Designing a minibinder against Acetatifactor thiamine diphosphokinase

Target, thiamine diphosphokinase from Acetatifactor (the chain may be one domain of it): MLAAIREGINVGYSDFYLYCGTGGRIDHTIANLQALSFLSENGKQGFLVDNESIITAITNRKITFDSIQSGYVSVFSYSSKAEGVCLQGLKYELDKAVLTNTFPIGVSNEFIGKESSISVDNGILLIVFPRK

Starting binder, a 70-residue minibinder: PDSVKVAISVDELDAVLENGTSEPVDEDDEELAEAIEEALGKPVYPIVTPDGRKILVIRLSDDDLFDFLN

In silico complex, binder last:
Amino acid sequence: MLAAIREGINVGYSDFYLYCGTGGRIDHTIANLQALSFLSENGKQGFLVDNESIITAITNRKITFDSIQSGYVSVFSYSSKAEGVCLQGLKYELDKAVLTNTFPIGVSNEFIGKESSISVDNGILLIVFPRK
Amino acid sequence: PDSVKVAISVDELDAVLENGTSEPVDEDDEELAEAIEEALGKPVYPIVTPDGRKILVIRLSDDDLFDFLN
């Protein structure tokens, strides 16, 4: 999988959608999260698509969601520390907060029917949101 | 500018994948996708959005992810 991603990057692909088949496993999920982190650190964007959810990673950047997005959203630090974390337009907002990968404080946030964004100044965030 | 935006909705992507049809892409991109699919042993779908963004869709199985980490 990573070798295929490297080839796509070399040819100019920017967005990668990794569809998990039925019967996904936890150890494979962890490996997929590493692939998302790799893509994010190379200025690309990966999306791990499951039956119910999408997982994406951002490094030192901002992701925005349209106002039609609904449901729960969870934000995790994938790096040991994530600094300057901002959550805007969600039920629970953060302004330049610090997250760590040893204490999950961003779980079960909610889209509230308006444009929203999640950003980090320094670090890697994993974001889990509904597939719809 | 620094924001990430989804190039295609997942619903649209699902429809393309389920019907087995995709938008036309360059022969070079099709050959690359076929080469990646052959090497990976997984279906690979190249998609080009109207604004010229290239999207690579890969359907994974649980076991093959560990063989490609390096």

The structures and the effects reported here are all computed, each effect resting on how a structure prediction model rates the interface, and nothing has been measured.

1. The first candidate carries the swaps V4A, A7S and F66V in the binder. It comes out level with the starting design in the prediction, so the start remains the best design so far. V4 sits in the binder's first loop, packing on target Q45 and R61 while its backbone pairs with target K62 and T64. A4 keeps that pairing and packs on Q45 and I63. S7 loses a slight contact with target D15 and Y17, and V66, in the last helix, loses F66's packing on target D27 and H28. The neighboring S3 gains a backbone hydrogen bond to target R61. Alanine probably holds on at position 4 because the pairing there runs through the backbone, not the side chain.

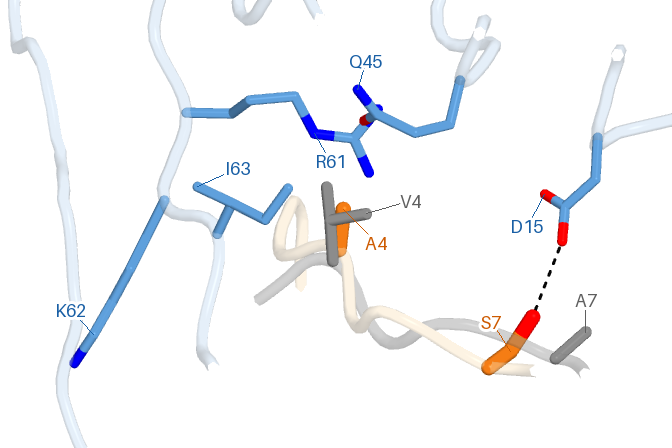
Close-up of V4A and A7S with target residues D15, Q45, R61, K62 and I63; the old side chains are gray, the new ones orange and the target's residues blue. Here and below, any dashes link polar atoms that lie close in one sampled model; only those that persist from model to model count as bonds in the text.

2. The next candidate combines V4L with L56H. It falls far behind in the prediction, and the starting design stays in place. L56 lies in the binder's second strand, packing on target Y13 and F16 while its backbone pairs with target D15 and Y17. The model settles on no reliable placement for this candidate, so there are no new contacts to compare. A likely contributor is histidine's polarity where a greasy leucine had faced two aromatic rings, but the two swaps were not tried apart.

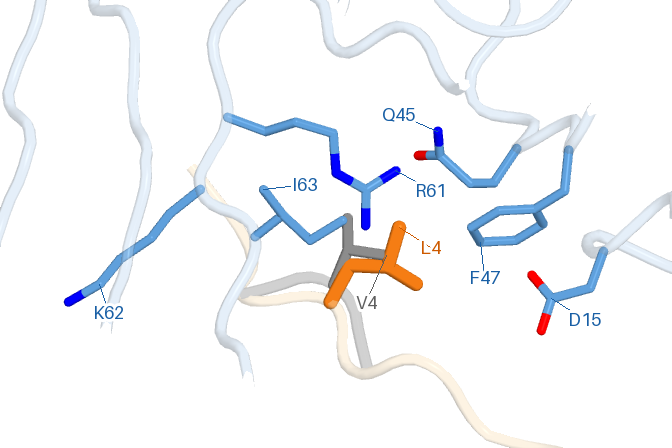
Close-up of V4L with target residues D15, Q45, F47, R61, K62 and I63.

3. Here V10Y and D14M change the binder's first helix, and D63F changes its last. The candidate comes out behind in the prediction and is set aside. In the best design so far, V10 packs on target I54 and R131, D14 hydrogen-bonds to target Y19 and forms a salt bridge with target R131, and D63 makes only a slight contact with target H28. Again the bound arrangement is too uncertain to read new contacts. Methionine has no charge to offer R131, which may be part of the cost.

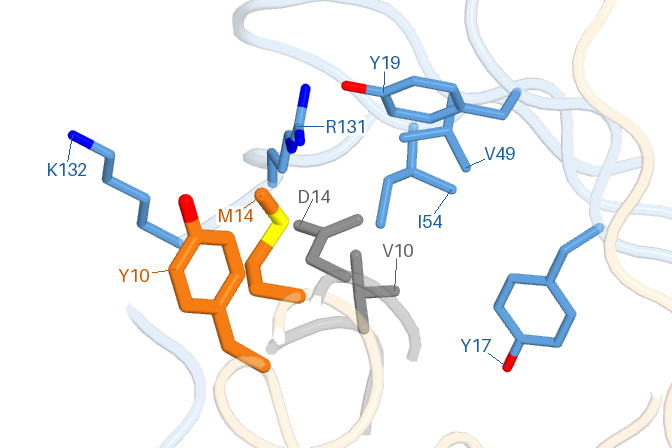
Close-up of V10Y and D14M with target residues Y17, Y19, V49, I54, R131 and K132.

4. This candidate makes two swaps in the opening loop, P1Q and V6M. It comes out ahead in the prediction and becomes the best design so far. Neither P1 nor Q1 holds a steady contact with the target. V6 only grazes target Y17 and F47, whereas M6 packs on both and also reaches target I54 and F129. Nearby, V4 adds a backbone hydrogen bond to target T64, A7 gains one to target Y17, and I8 now packs on Y17. The longer, greasy methionine probably fills this hydrophobic patch better than valine does.

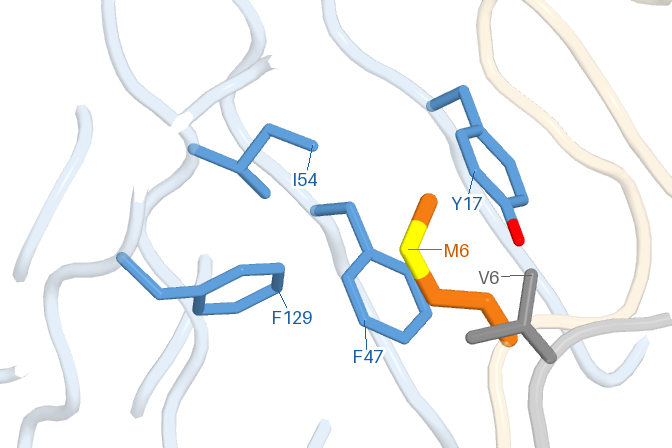
Close-up of V6M with target residues Y17, F47, I54 and F129.

5. Four swaps come next: D2Q, A7N, L40W and N70V. The candidate comes out behind in the prediction, so the design with Q1 and M6 is kept. N7 hydrogen-bonds to target D15 and packs on it, but the backbone hydrogen bond from A7 to target Y17 is gone. Q2 keeps a light touch on target K62 and loses the one on R61. W40, in the second helix, no longer packs on target M1 as L40 does, and V70 loses a faint contact with target L2. L32 gains packing on target G8, while V4 gives up its added hydrogen bond to T64. One plausible cost is the loss of D2's negative charge beside the positive R61 and K62.

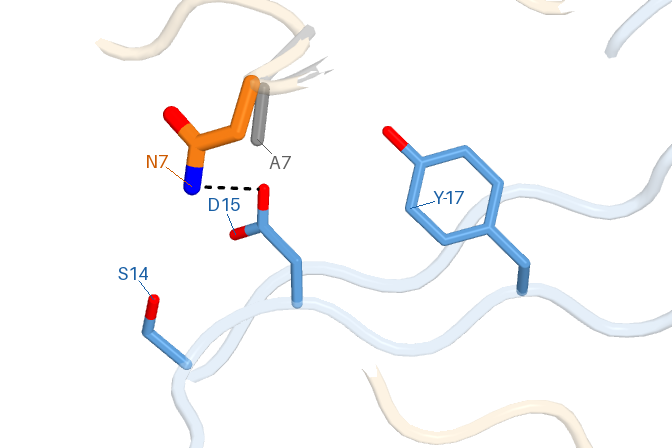
Close-up of A7N with target residues S14, D15 and Y17.

6. This candidate places two tryptophans side by side in the second strand, I58W and R59W, along with D29V and D62N. It drops far behind in the prediction and is not carried forward. I58 pairs through its backbone with target Y17 and Y19 and packs on target L18, while R59 lightly touches Y19. D29 packs on target Y13, and D62 makes a backbone hydrogen bond to target H28. No trustworthy bound arrangement emerges, so the fate of these contacts is unknown. The sheer bulk of two adjacent tryptophans may be hard to fit against the target's strand.

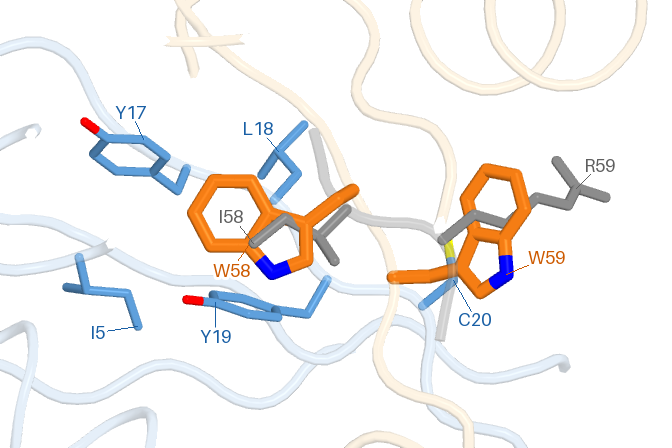
Close-up of I58W and R59W with target residues I5, Y17, L18, Y19 and C20.

7. D29N, R53K, L65A and N70K are tried together. The prediction puts this candidate level with the best design so far, which stays as it was. K53 keeps R53's salt bridge with target D15 and packs on it too, as might be expected when one positive side chain replaces another. N29 has a weaker hold on target Y13 than D29, A65 loses packing on target H28, and K70 finds no steady contact. The binder also shifts: L13 gains target V49, and K54 gains target G12 and backbone pairing with S14, while V4 loses its added hydrogen bond to T64 and V57 its packing on Y19.

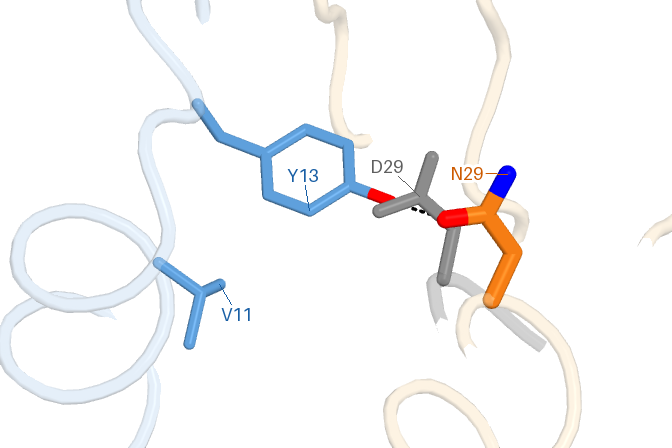
Close-up of D29N with target residues V11 and Y13.

8. The swaps A7R, L40Q, R53K and L60K make up this candidate. It comes out behind in the prediction, leaving the best design so far unchanged. R7 forms a salt bridge with target D15 and keeps the backbone hydrogen bond to Y17. K53, however, now only brushes target S14 and has lost D15. K60 still packs on target M1 but loses L60's backbone pairing with target Y19, Q40 has only light contact with M1 and A4, and K5 loses its salt bridge with target D66. Replacing two greasy leucines with polar side chains probably weakens the packing near M1.

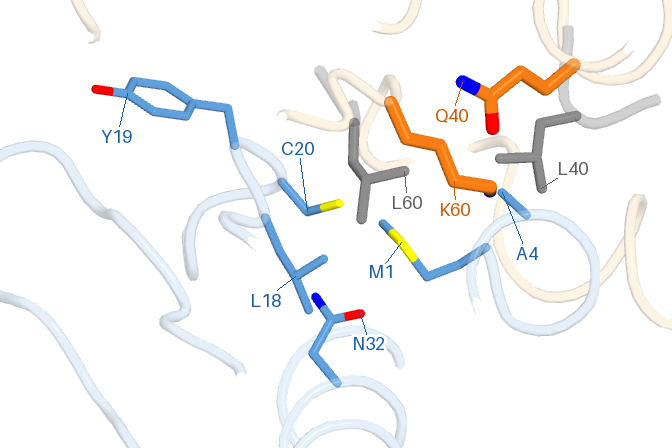
Close-up of L60K and L40Q with target residues M1, A4, L18, Y19, C20 and N32.

9. Now I8V, L40I, R53E and F66Y are made together. The candidate comes out behind in the prediction, and the best design so far holds. V8 packs on target Y17 just as I8 does, I40 moves its packing from target M1 to A4, and position 66 has no steady contact either way. The clearest change is at position 53, where R53's salt bridge with target D15 gives way to a glutamate close to that same aspartate. Two negative charges repel, which probably accounts for some of the loss.

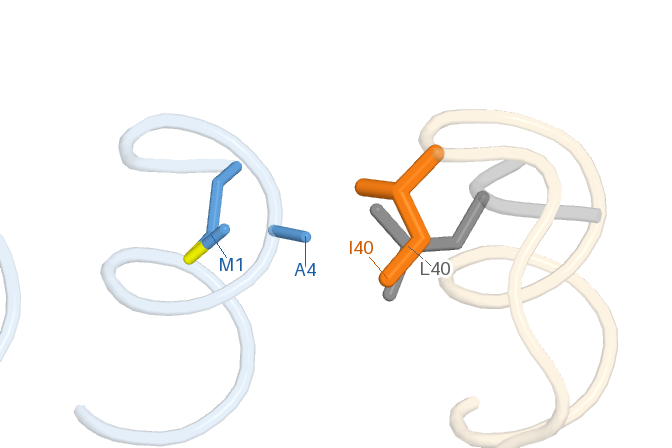
Close-up of L40I with target residues M1 and A4.

10. This candidate exchanges one greasy side chain for another at three positions: I8L, L13V and L60F. It comes out ahead in the prediction and becomes the best design so far. F60 leaves target M1 to pack on L18 and C20, and keeps its backbone pairing with Y19. L8 makes a backbone hydrogen bond to target Y17 in place of I8's packing, and V13 holds the same tyrosines, Y17 and Y19, as L13. Elsewhere D2 gains backbone pairing with target K62, and V10 gains packing on Y19 and V49, while V4 loses Q45 and L17 loses Y19. Phenylalanine's larger greasy surface may help, though the three swaps are not separated.

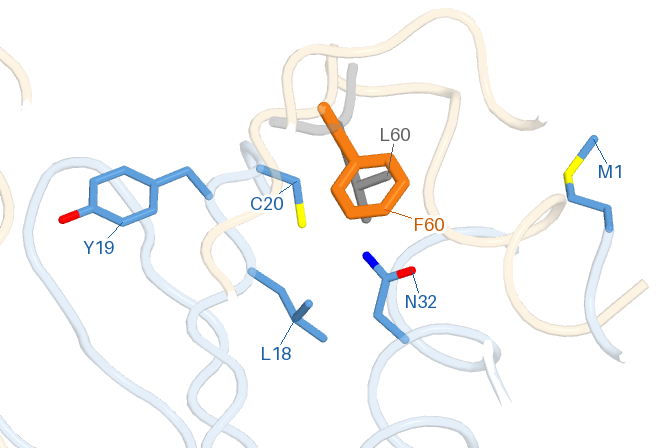
Close-up of L60F with target residues M1, L18, Y19, C20 and N32.

11. Three aromatic swaps in new places, D2Y, L32Y and A39W, join a fourth, K54F. The candidate lands far behind in the prediction and is dropped. Y32, in the second helix, packs on target E7, G8, V11 and Y13, and its side chain hydrogen-bonds to the backbone of A4 and G8; L32 packs on Y13 alone. W39 gains packing on target A4, and F54 keeps K54's packing on Y13 and pairing with S14. Y2 keeps its pairing with K62 and its contact with R61, but not D2's salt bridge to R61. That lost charge pair is a visible cost, yet the contacts do not explain so large a drop.

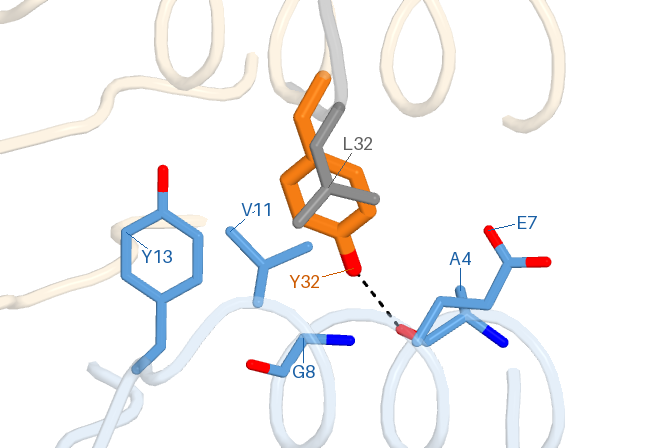
Close-up of L32Y with target residues A4, E7, G8, V11 and Y13.

12. V57P in the second strand is paired with D67Q in the last helix. This candidate comes out behind in the prediction, so nothing changes in the best design so far. V57 packs on target Y19, while P57 only grazes Y17. Q67 loses a faint contact with target M1. L17 gains packing on Y19, and K54's side chain hydrogen-bonds to the backbone of target V11, but A7 loses its backbone hydrogen bond to Y17 and V10 its packing on Y19. Proline is rigid and generally a poor fit within a strand, which may be what disturbs these neighbors.

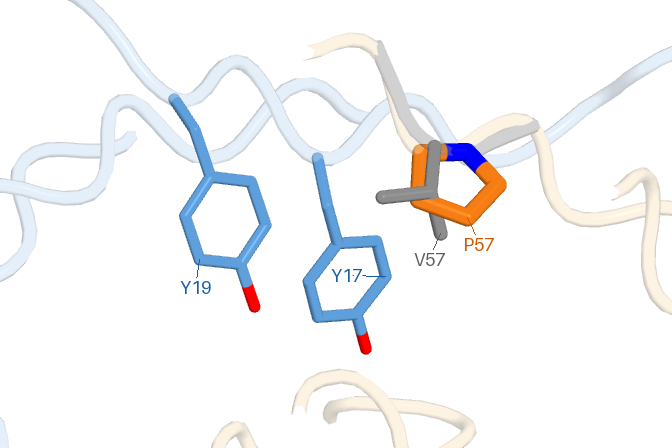
Close-up of V57P with target residues Y17 and Y19.

13. Both swaps here fall near the end of the last helix: D67N and F68M. The prediction shows no real difference, and the best design so far is retained. N67 loses D67's faint touch on target M1, and M68 trades F68's packing on target A35 for a light contact with M1. Both old contacts lie at the margin of the interface, which may be why losing them matters little.

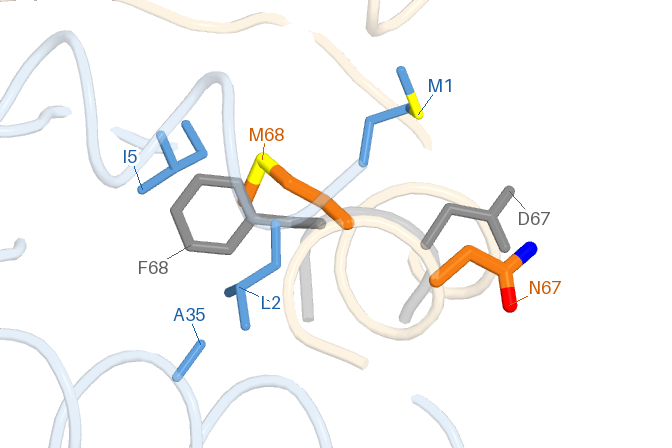
Close-up of F68M and D67N with target residues M1, L2, I5 and A35.

14. S3V, D28R, D64V and L65V are introduced together. The candidate comes out ahead in the prediction and becomes the best design so far. V3 packs on target K62, as S3 does, and the other three positions touch nothing steadily before or after. Around them, D2 gains packing on target R61, D29 exchanges one hydrogen bond to target Y13 for another made by its backbone, and V4 loses a backbone hydrogen bond to T64 while its pairing there remains. These small changes do not explain the gain, and no single swap can be credited.

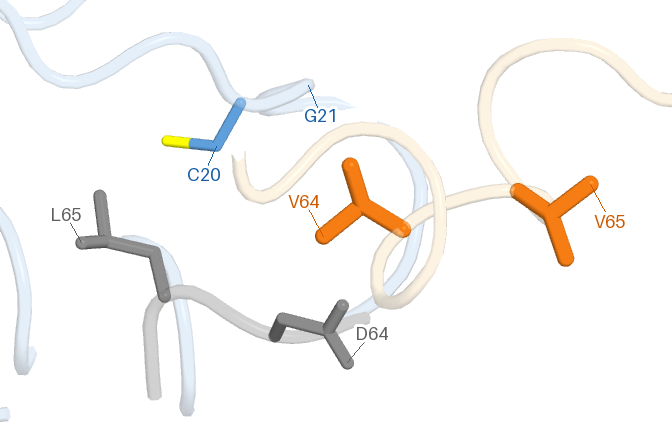
Close-up of L65V and D64V with target residues C20 and G21, the old binder laid onto the new pose.

15. V10M, L32R and V57I form this candidate. It comes out far behind in the prediction, and the best design so far stands. M10 keeps V10's packing on target V49, I54 and R131 but exchanges Y19 for Y17, and I57 makes the same exchange of tyrosines. R32 leaves target E7 and V11 and packs on Y13 instead. L17 gains Y19 as R59 loses it. Putting a charged side chain where leucine had packed on V11 is a likely cost, though the other swaps may share in it.

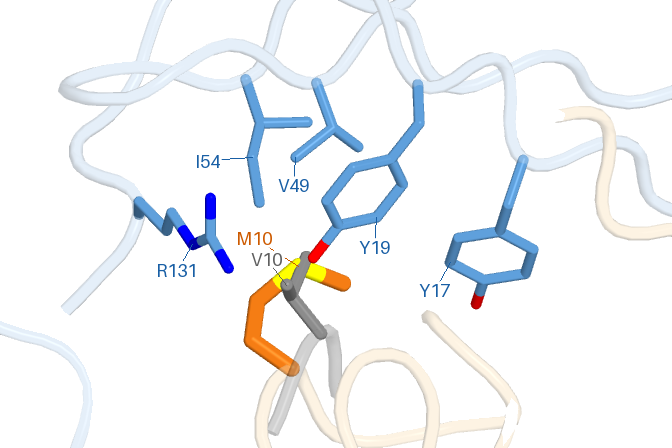
Close-up of V10M with target residues Y17, Y19, V49, I54 and R131.

16. V10I, L32E and L40F are combined here. The candidate again comes out far behind in the prediction and is not adopted. I10 keeps target V49, I54 and R131 and swaps Y19 for Y17. E32 still packs on target V11 but loses E7, and F40 packs on target A4 where L40 only grazes M1. L17 gains Y19, V57 gains Y17, and K54's side chain hydrogen-bonds to the backbone of V11, while D29 loses its backbone hydrogen bond to Y13. A glutamate is poorly suited to a place beside E7, since like charges repel, and that may be part of the drop.

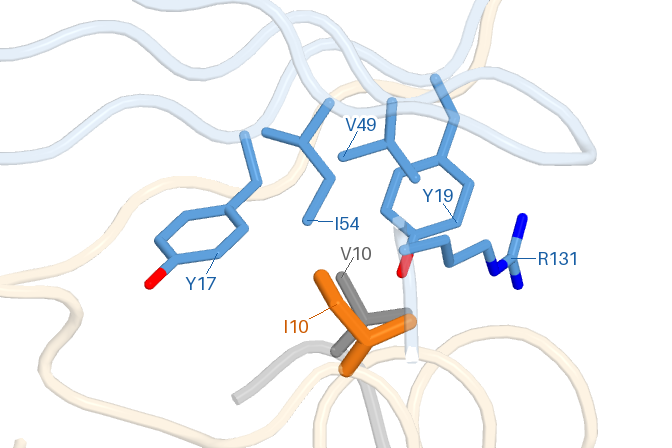
Close-up of V10I with target residues Y17, Y19, V49, I54 and R131.

The overall best is therefore the design with S3V, D28R, D64V and L65V added to the earlier gains P1Q, V6M, I8L, L13V and L60F. It ranks far ahead of the starting design in the prediction. Whether it binds in reality is unknown.

Final binder: QDVVKMALSVDEVDAVLENGTSEPVDERDEELAEAIEEALGKPVYPIVTPDGRKILVIRFSDDVVFDFLN

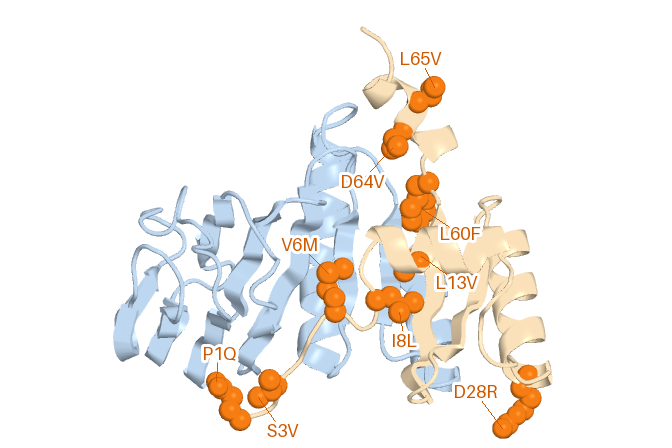
The whole final complex, with the target pale blue, the binder pale orange and the side chains that differ from the start shown as orange spheres.

What this target wants from a binder, as far as the predictions show, is first a strand laid along its own strand from D15 to Y19. Binder residues 54 to 60 supply it, pairing by backbone at K54, L56, I58 and F60. The predictions favor greasy side chains at 56, 58 and 60, and the candidates with histidine at 56, tryptophan at 58 or lysine at 60 all fall behind. Valine is the safest choice at 57, since candidates with proline or isoleucine there do worse. The opening loop adds a second stretch of pairing, from D2 and V4 to target K62 and T64.

Between these, the target offers a greasy patch of Y17, F47, V49, I54 and F129. Methionine at 6 and valine at 10 suit it, while tyrosine, methionine and isoleucine at 10 appear only in candidates that fall behind. Leucine at 32 is favored against E7 and V11, and tyrosine, arginine and glutamate there all accompany large drops, though never alone.

Charges should answer the target's own: negative at D2 and D14 for R61 and R131, positive at K5 and R53 for D66 and D15. Lysine at 53 gives mixed results, and glutamate there sets like charges together. The end of the last helix appears more forgiving, as several swaps there lose contacts without a clear penalty. Since most swaps were tried in company, these preferences are best taken as leads to test one at a time.